User: A lone histidine sits at the edge of the site on my target, an Hpt domain-containing protein from Coprobacillaceae. How does my 94-residue minibinder meet this surface?

Target: MNLKEAYQQFGGDYQGVMTRLQNEEMITRLAKKFIDDESYQSLKENLEKNNIDEAFRFVHTLKGICSNFGFNDLYESSCLLTEELRNRQTEHVEEYFKKITNDYEKVIQALKQLD

Starting binder: SEEEEEAKRYFRRQLNAYVYVFDMIKSGEIGEKPLRKMLEKVLEETKEELKEFVKKHRSSPKLKENFKKMVREKLKEGPPDEELIRFLRFLLEQ

Here is the predicted structure of the unmutated complex.
């Protein structure tokens, strides 16, 4: 699977990231480093511990990464949870985290299939 | 040859990406520590690839001159950071 196909599979903005970074090989390296990023796992653990302040920090970080790499679906789902936790609301946390998990898994699956 | 054109395209892409990511990191606009670490790792990998690519092709005077021309173009753009300037000059001396 090439980089453009991976971005289509996980709902990313290939043209946006190419405009930003101008180098497909570099984008591939950056995206593969995301596989080892701990932001998602740290978010999950802090939500399980009901540590809302730390969960907010990690989802905000995840959002920033997604914005820079053009992971648009995961960016949008990260935005939902970021705003919920910014307001210290918990009504939709389970729902929004479920969306994040689904979008995150799509990204990881596609990135692991990159040549 | 097609191999020479591929080598020129590859070097140009990697050089451009190195300078761009270097500037992105130095701009201070990347606030997220994990993202900055990812960018710094890629920057270092790209730096090593540029060095190895110049070494790999040192026996081709035509490619060597083309790579130097590309590096001189980047220096002429006036990069503000002394670390970046030193690396670009290092590539010229190879």
């Amino acid at each position: 699977m090439n980089l453009k196909e991976a971005y289509q599979q996980f709902g990313g903005d290939y043209q946006g990231v190419m405009t930003r970074l101008q180098n497909e090989e570099m984008i591939t390296r950056l995206a593969k480093k995301f596989i080892d990023d701990e932001s998602y796992q740290s978010l999950k653990e802090n939500l399980e511990k009901n540590n809302i302040d730390e969960a907010f920090r990690f989802v905000h970080t995840l959002k920033g990464i997604c914005s820079n790499f053009g992971f648009n679906d995961l960016y949008e789902s990260s935005c939902l949870l970021t705003e919920e936790l910014r307001n210290r609301q918990t009504e939709h946390v389970e729902e929004y985290f479920k969306k994040i998990t689904n979008d995150y898994e799509k990204v990881i699956q596609a990135l692991k299939q990159l040549d | 040859s097609e191999e020479e054109e591929e080598a020129k395209r590859y070097f140009r892409r990697q050089l451009n990406a190195y300078v761009y990511v270097f500037d992105m990191i130095k701009s201070g606009e990347i606030g997220e520590k994990p993202l900055r670490k990812m960018l710094e790792k890629v920057l270092e990998e790209t730096k090593e690839e540029l060095k190895e690519f110049v070494k790999k092709h040192r026996s081709s005077p035509k490619l060597k001159e083309n790579f130097k021309k590309m590096v001189r173009e980047k220096l002429k753009e006036g990069p503000p950071d002394e670390e970046l300037i030193r690396f670009l000059r290092f590539l010229l001396e190879q």

Reply: All structures and binding effects here are computed predictions, not experimental findings. The binder's first helix lies against target Arg20 through Met26. Its second covers a hydrophobic patch including Leu30, Ile65 and Phe69, and forms salt bridges with Arg29 and Lys33.

User: I'm deciding whether to order R13K+Y20V+Q94N. Does it bind better or worse than the start?

Reply: Better; predicted binding improves, making this the baseline. In the first helix, Lys13 keeps the backbone hydrogen bond with target Asn23 but loses arginine's salt bridge to Glu25. Val20 gives up tyrosine's hydrogen bond to the target Arg20 backbone and only grazes Arg20 and Leu21. Terminal position 94 has no lasting contact either way. These contacts don't explain the gain.

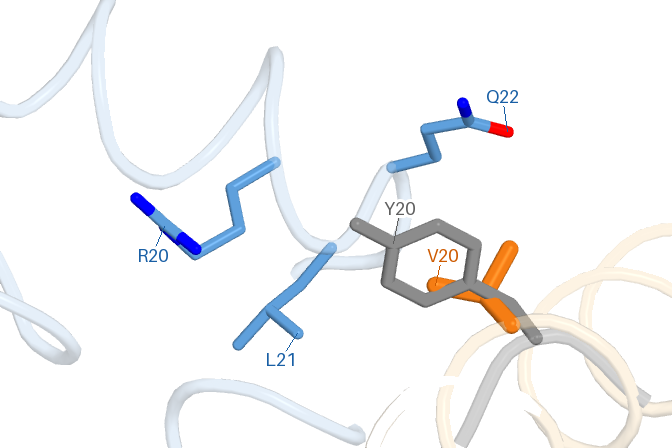
Y20V, with the old side chain gray, the new one orange, and target Arg20, Leu21 and Gln22 blue. Only one of the repeated predictions is pictured each time, with dashes for its possible hydrogen bonds; a bond that most other predictions lack is treated as absent in the text.

User: Does E32H reduce binding?

Reply: Yes, predicted binding falls sharply. Binder Glu32, in the loop before the second helix, rests against target Thr61 and Gly64. With histidine, no reliable complex emerges; perhaps a rigid, mostly neutral ring cannot replace the flexible acid.

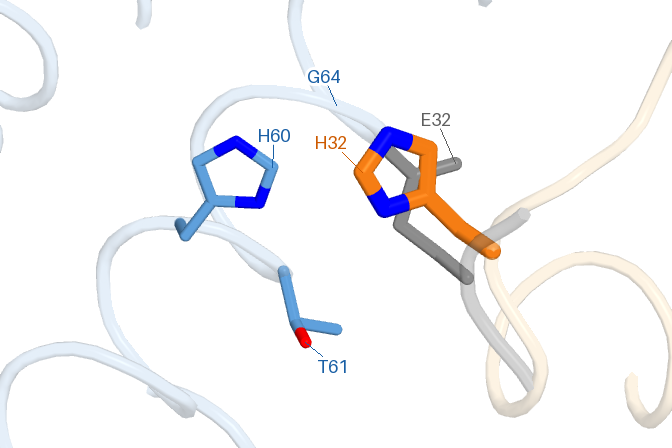
E32H beside target His60, Thr61 and Gly64.

User: Identify the impact of K13H+Q14M+I30V on binding strength.

Reply: Modelled strength decreases greatly, and the binder's placement becomes uncertain. Its Lys13 and Gln14 hydrogen-bond with target Asn23, while loop residue Ile30 brushes target Asn68. Methionine lacks glutamine's polar amide, which may matter, but this round isolates no substitution.

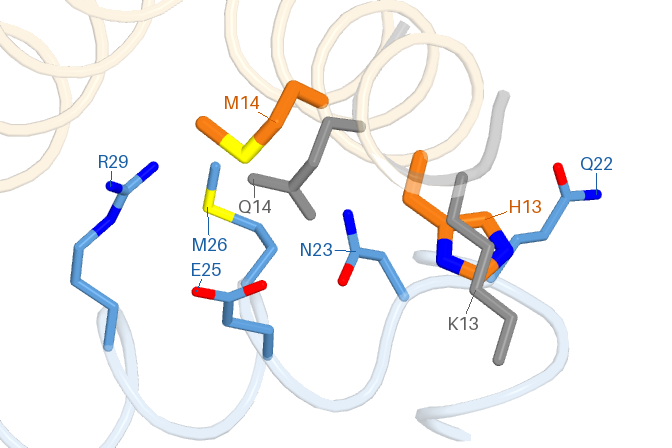
Q14M and K13H near target Asn23, Glu25 and Met26.

User: Would P34Q bind better or worse than the baseline?

Reply: Far worse, by prediction. Binder Pro34 sits against target Thr61 at the start of the second helix, and the variant finds no convincing fit. Proline's rigid ring may help shape that junction.

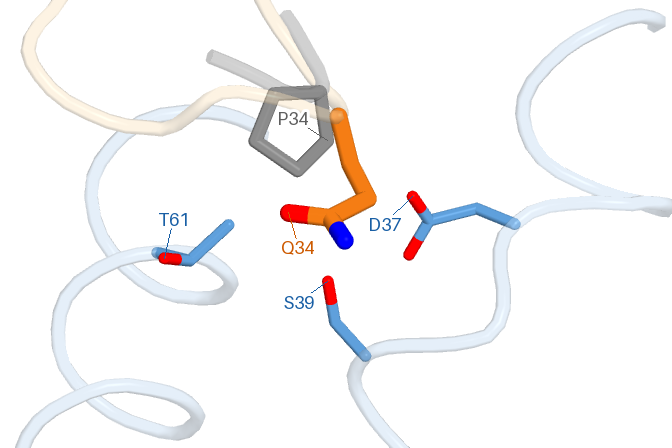
P34Q with target Asp37, Ser39 and Thr61.

User: Does L39D weaken binding?

Reply: Yes, computed binding drops steeply. Leu39, in the second helix, meets target Leu30; with aspartate, the docking is unresolved. Burying a charge against a hydrocarbon side chain is probably costly.

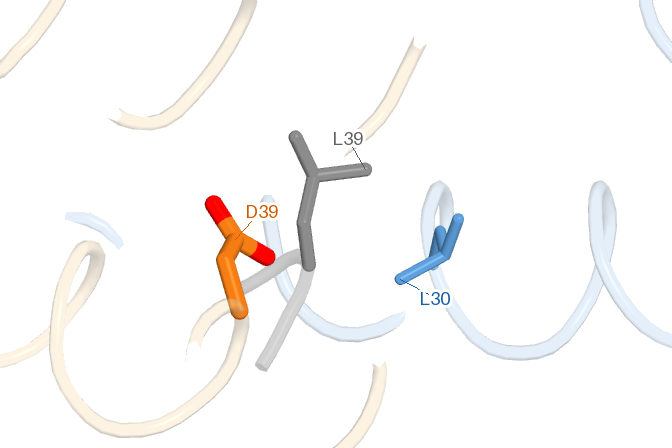
L39D opposite target Leu30.

User: What does Y10F+E32H do to binding strength?

Reply: Expected strength decreases greatly, leaving no dependable arrangement. First-helix Tyr10, which skims target Glu25 and Arg29, loses its hydroxyl, and the loop loses the glutamate facing target Thr61 and Gly64. E32H alone is enough for a large loss, so Y10F's effect is unknown.

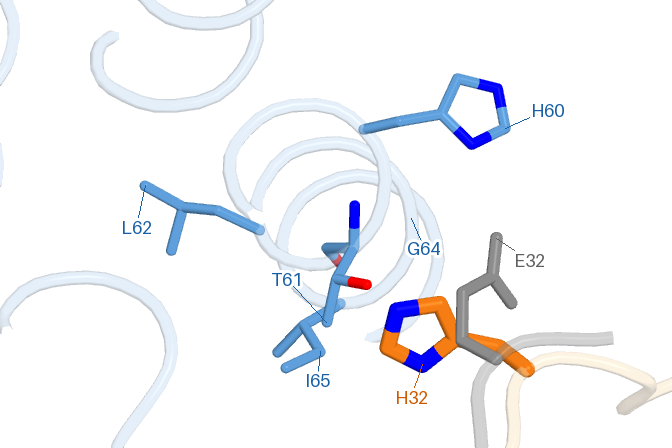
E32H among target His60, Thr61, Gly64 and Ile65.

User: I'm considering L35I. Better or worse?

Reply: Much worse; predicted binding drops. Second-helix Leu35 nestles against target Ile65, Asn68 and Phe69, whereas the variant cannot be placed reliably. Isoleucine is also hydrophobic but branches nearer the backbone, suggesting that shape matters here.

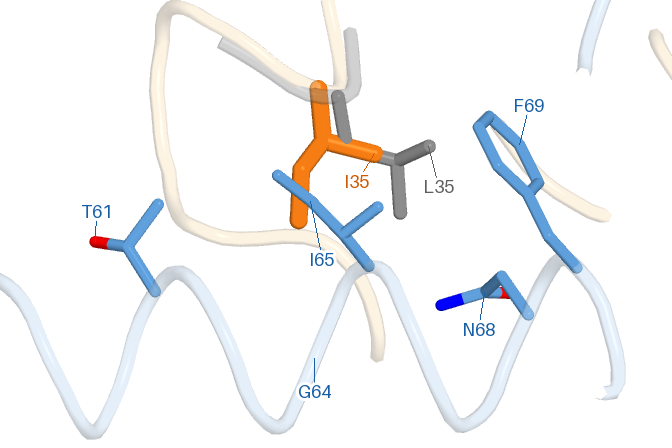
L35I facing target Ile65, Asn68 and Phe69.

User: Does E45Y reduce binding?

Reply: Yes, severely in the prediction, with no trustworthy complex. Glu45, further along the second helix, forms a salt bridge with target Lys33. Tyrosine is bulky and neutral, so losing that charge pair is a plausible cause.

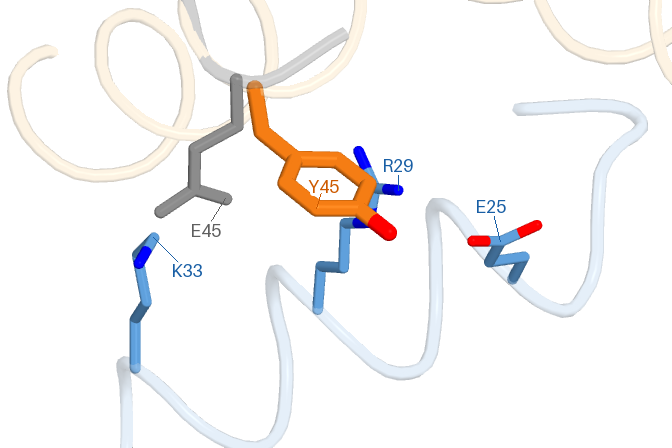
E45Y laid onto the earlier design's pose, with target Glu25, Arg29 and Lys33.

User: Identify the impact of E45R.

Reply: Modelled binding strength decreases greatly, and placement is again uncertain. Arginine replaces the acid paired with target Lys33 with a positive charge, which Lys33 and nearby Arg29 probably repel. Both replacements point to a need for negative charge here.

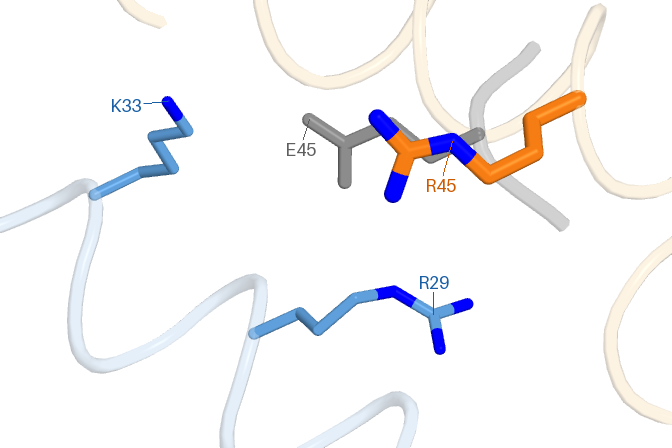
E45R near target Arg29 and Lys33.

User: Is Y18W+L35K better or worse than the baseline?

Reply: Far worse in computed binding, with no clear docking. First-helix Tyr18 only brushes target Met26, while binder Leu35 sits against target Ile65, Asn68 and Phe69. Charged lysine on that largely nonpolar patch is the likelier problem, though the larger tryptophan could contribute.

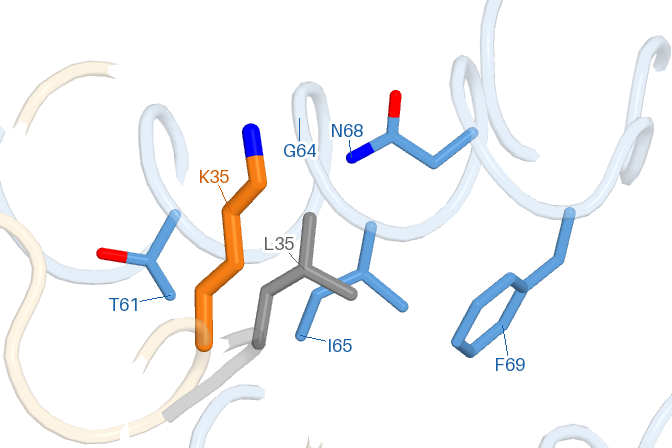
L35K beside target Ile65, Asn68 and Phe69.

User: Does K41E reduce binding?

Reply: No, predicted binding increases, and K41E joins the baseline. Second-helix Lys41 lies against target Lys33, a like charge. Glutamate keeps that contact and adds a salt bridge, probably turning repulsion into attraction.

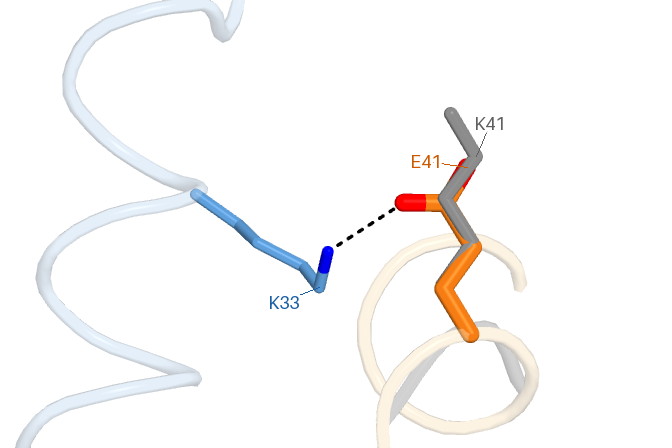
K41E opposite target Lys33.

User: How does V42A+E49D affect binding strength?

Reply: Modelled strength increases, and both second-helix substitutions carry forward. Val42 contacts target Met26, Arg29, Leu30 and Lys33; alanine reaches only Leu30. Binder Asp49, like the longer glutamate, pairs with target Arg29 while staying near negatively charged Glu25. Smaller side chains may let the helix settle more comfortably, but neither substitution can be credited alone.

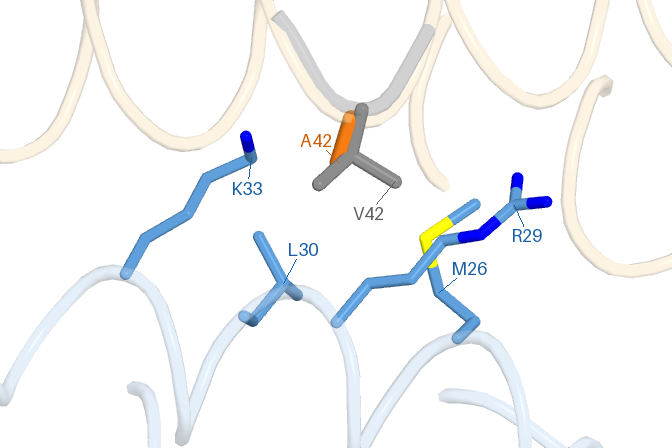
V42A with target Met26, Arg29, Leu30 and Lys33.

User: On this baseline, does P34Q bind better or worse?

Reply: Worse; expected binding drops. This time binder Gln34 keeps proline's contact with target Thr61, so the contacts don't explain the loss. A role for proline in shaping the backbone remains plausible.

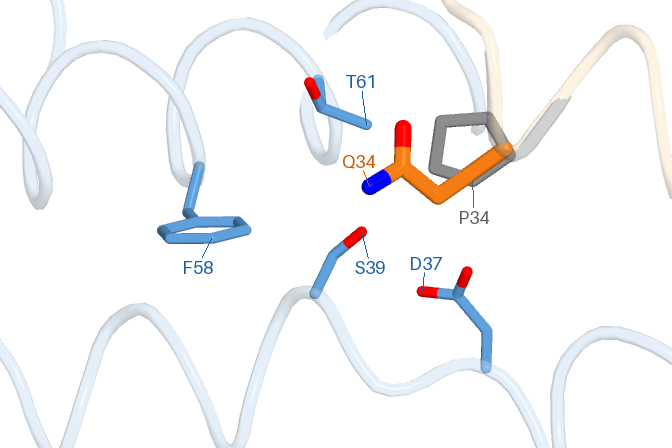
P34Q near target Asp37, Ser39, Phe58 and Thr61.

User: Does V21A+P34Q reduce binding?

Reply: Yes, predicted binding falls sharply. First-helix Ala21 still meets target Met26, as valine does. Binder Gln34 keeps target Thr61, reaches Ile65 and hydrogen-bonds to Asp37. Elsewhere, however, binder Gln14, Val20 and Leu35 lose their respective contacts with target Asn23, Leu21 and Ile65. The pair seems to shift the binder, at a cost the new contacts cannot repay.

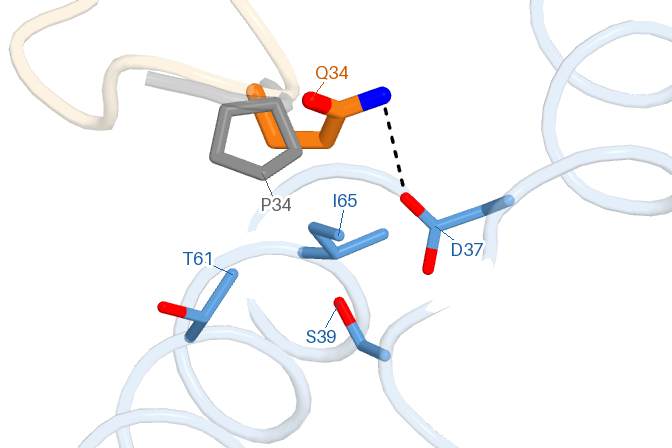
P34Q with target Asp37, Thr61 and Ile65.

User: Identify the impact of L35M.

Reply: Computed binding strength decreases. Binder Met35 touches target Ile65, Asn68 and Phe69 just as leucine does, so the contacts offer no explanation. The flexible, unbranched chain may fit less snugly.

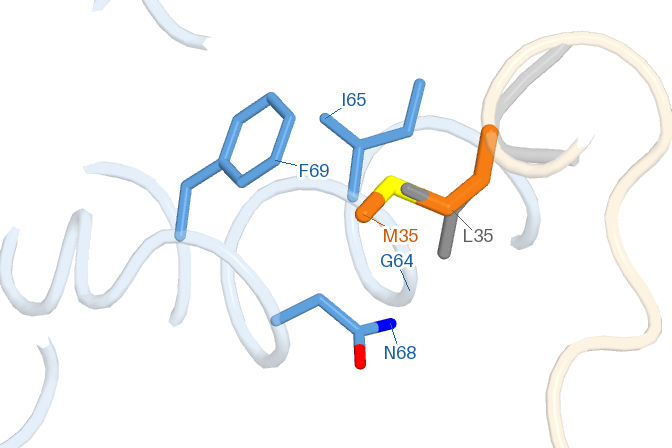
L35M facing target Ile65, Asn68 and Phe69.

User: I'm weighing M24L+A42V. Better or worse?

Reply: Worse; predicted binding drops. In the first helix, Leu24 keeps methionine's faint contact with target Arg20 and Leu21, but not Asn68. Binder Val42 regains target Met26, Arg29 and Lys33, while binder Thr46 loses its hydrogen bond to Arg29. Valine may crowd that arginine, although M24L could share responsibility.

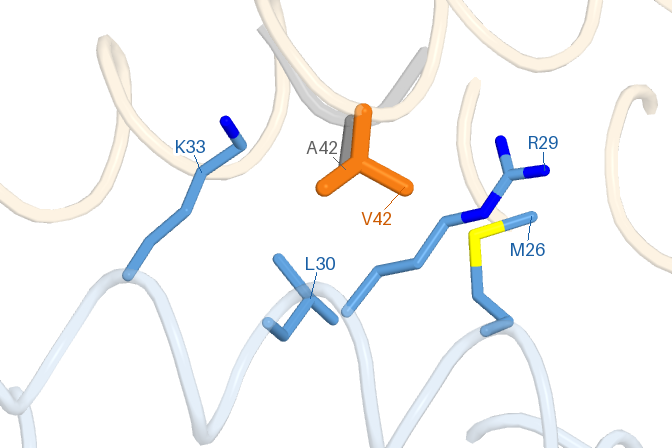
A42V among target Met26, Arg29, Leu30 and Lys33.

User: Which design comes out best, and what does this target want?

Reply: The best carries R13K+Y20V+K41E+V42A+E49D+Q94N. It is predicted to bind far better than the start, with a confidently modelled interface.

Final binder: SEEEEEAKRYFRKQLNAYVVVFDMIKSGEIGEKPLRKMLEEALEETKEDLKEFVKKHRSSPKLKENFKKMVREKLKEGPPDEELIRFLRFLLEN

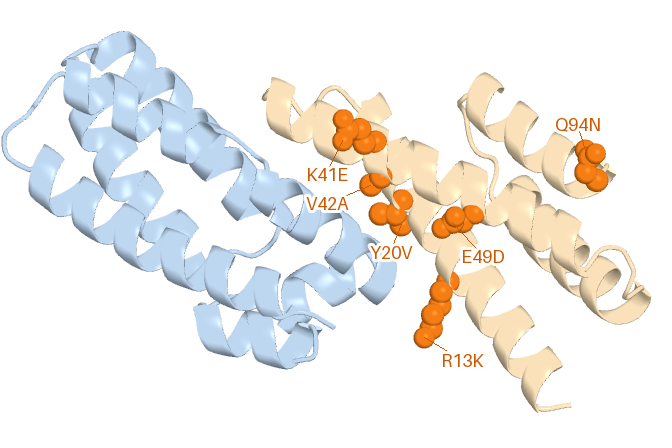
The final complex, with the target pale blue, the binder pale orange, and side chains that differ from the start as orange spheres.

The predictions favor a hydrophobic centre on the binder's second helix: leucine specifically at 35 against target Ile65 and Phe69, Met38 alongside, and Leu39 against target Leu30. Beside it they favor acids, with binder Glu41 and Glu45 pairing with target Lys33, and Asp49 with target Arg29, which also hydrogen-bonds to binder Thr46. Small Ala42 appears preferable to valine, though that evidence comes only from paired substitutions.

At the edges, they favor keeping binder Glu32 and Pro34 against target Thr61. The best design's first helix offers hydrogen bonds from Lys13 and Gln14 to target Asn23, and compact nonpolar Ala17, Val20 and Val21 over target Leu21 and Met26.

They disfavor charge on the hydrophobic patch, positive side chains facing target Lys33, and substitutions that gain local contacts while loosening the rest of the interface.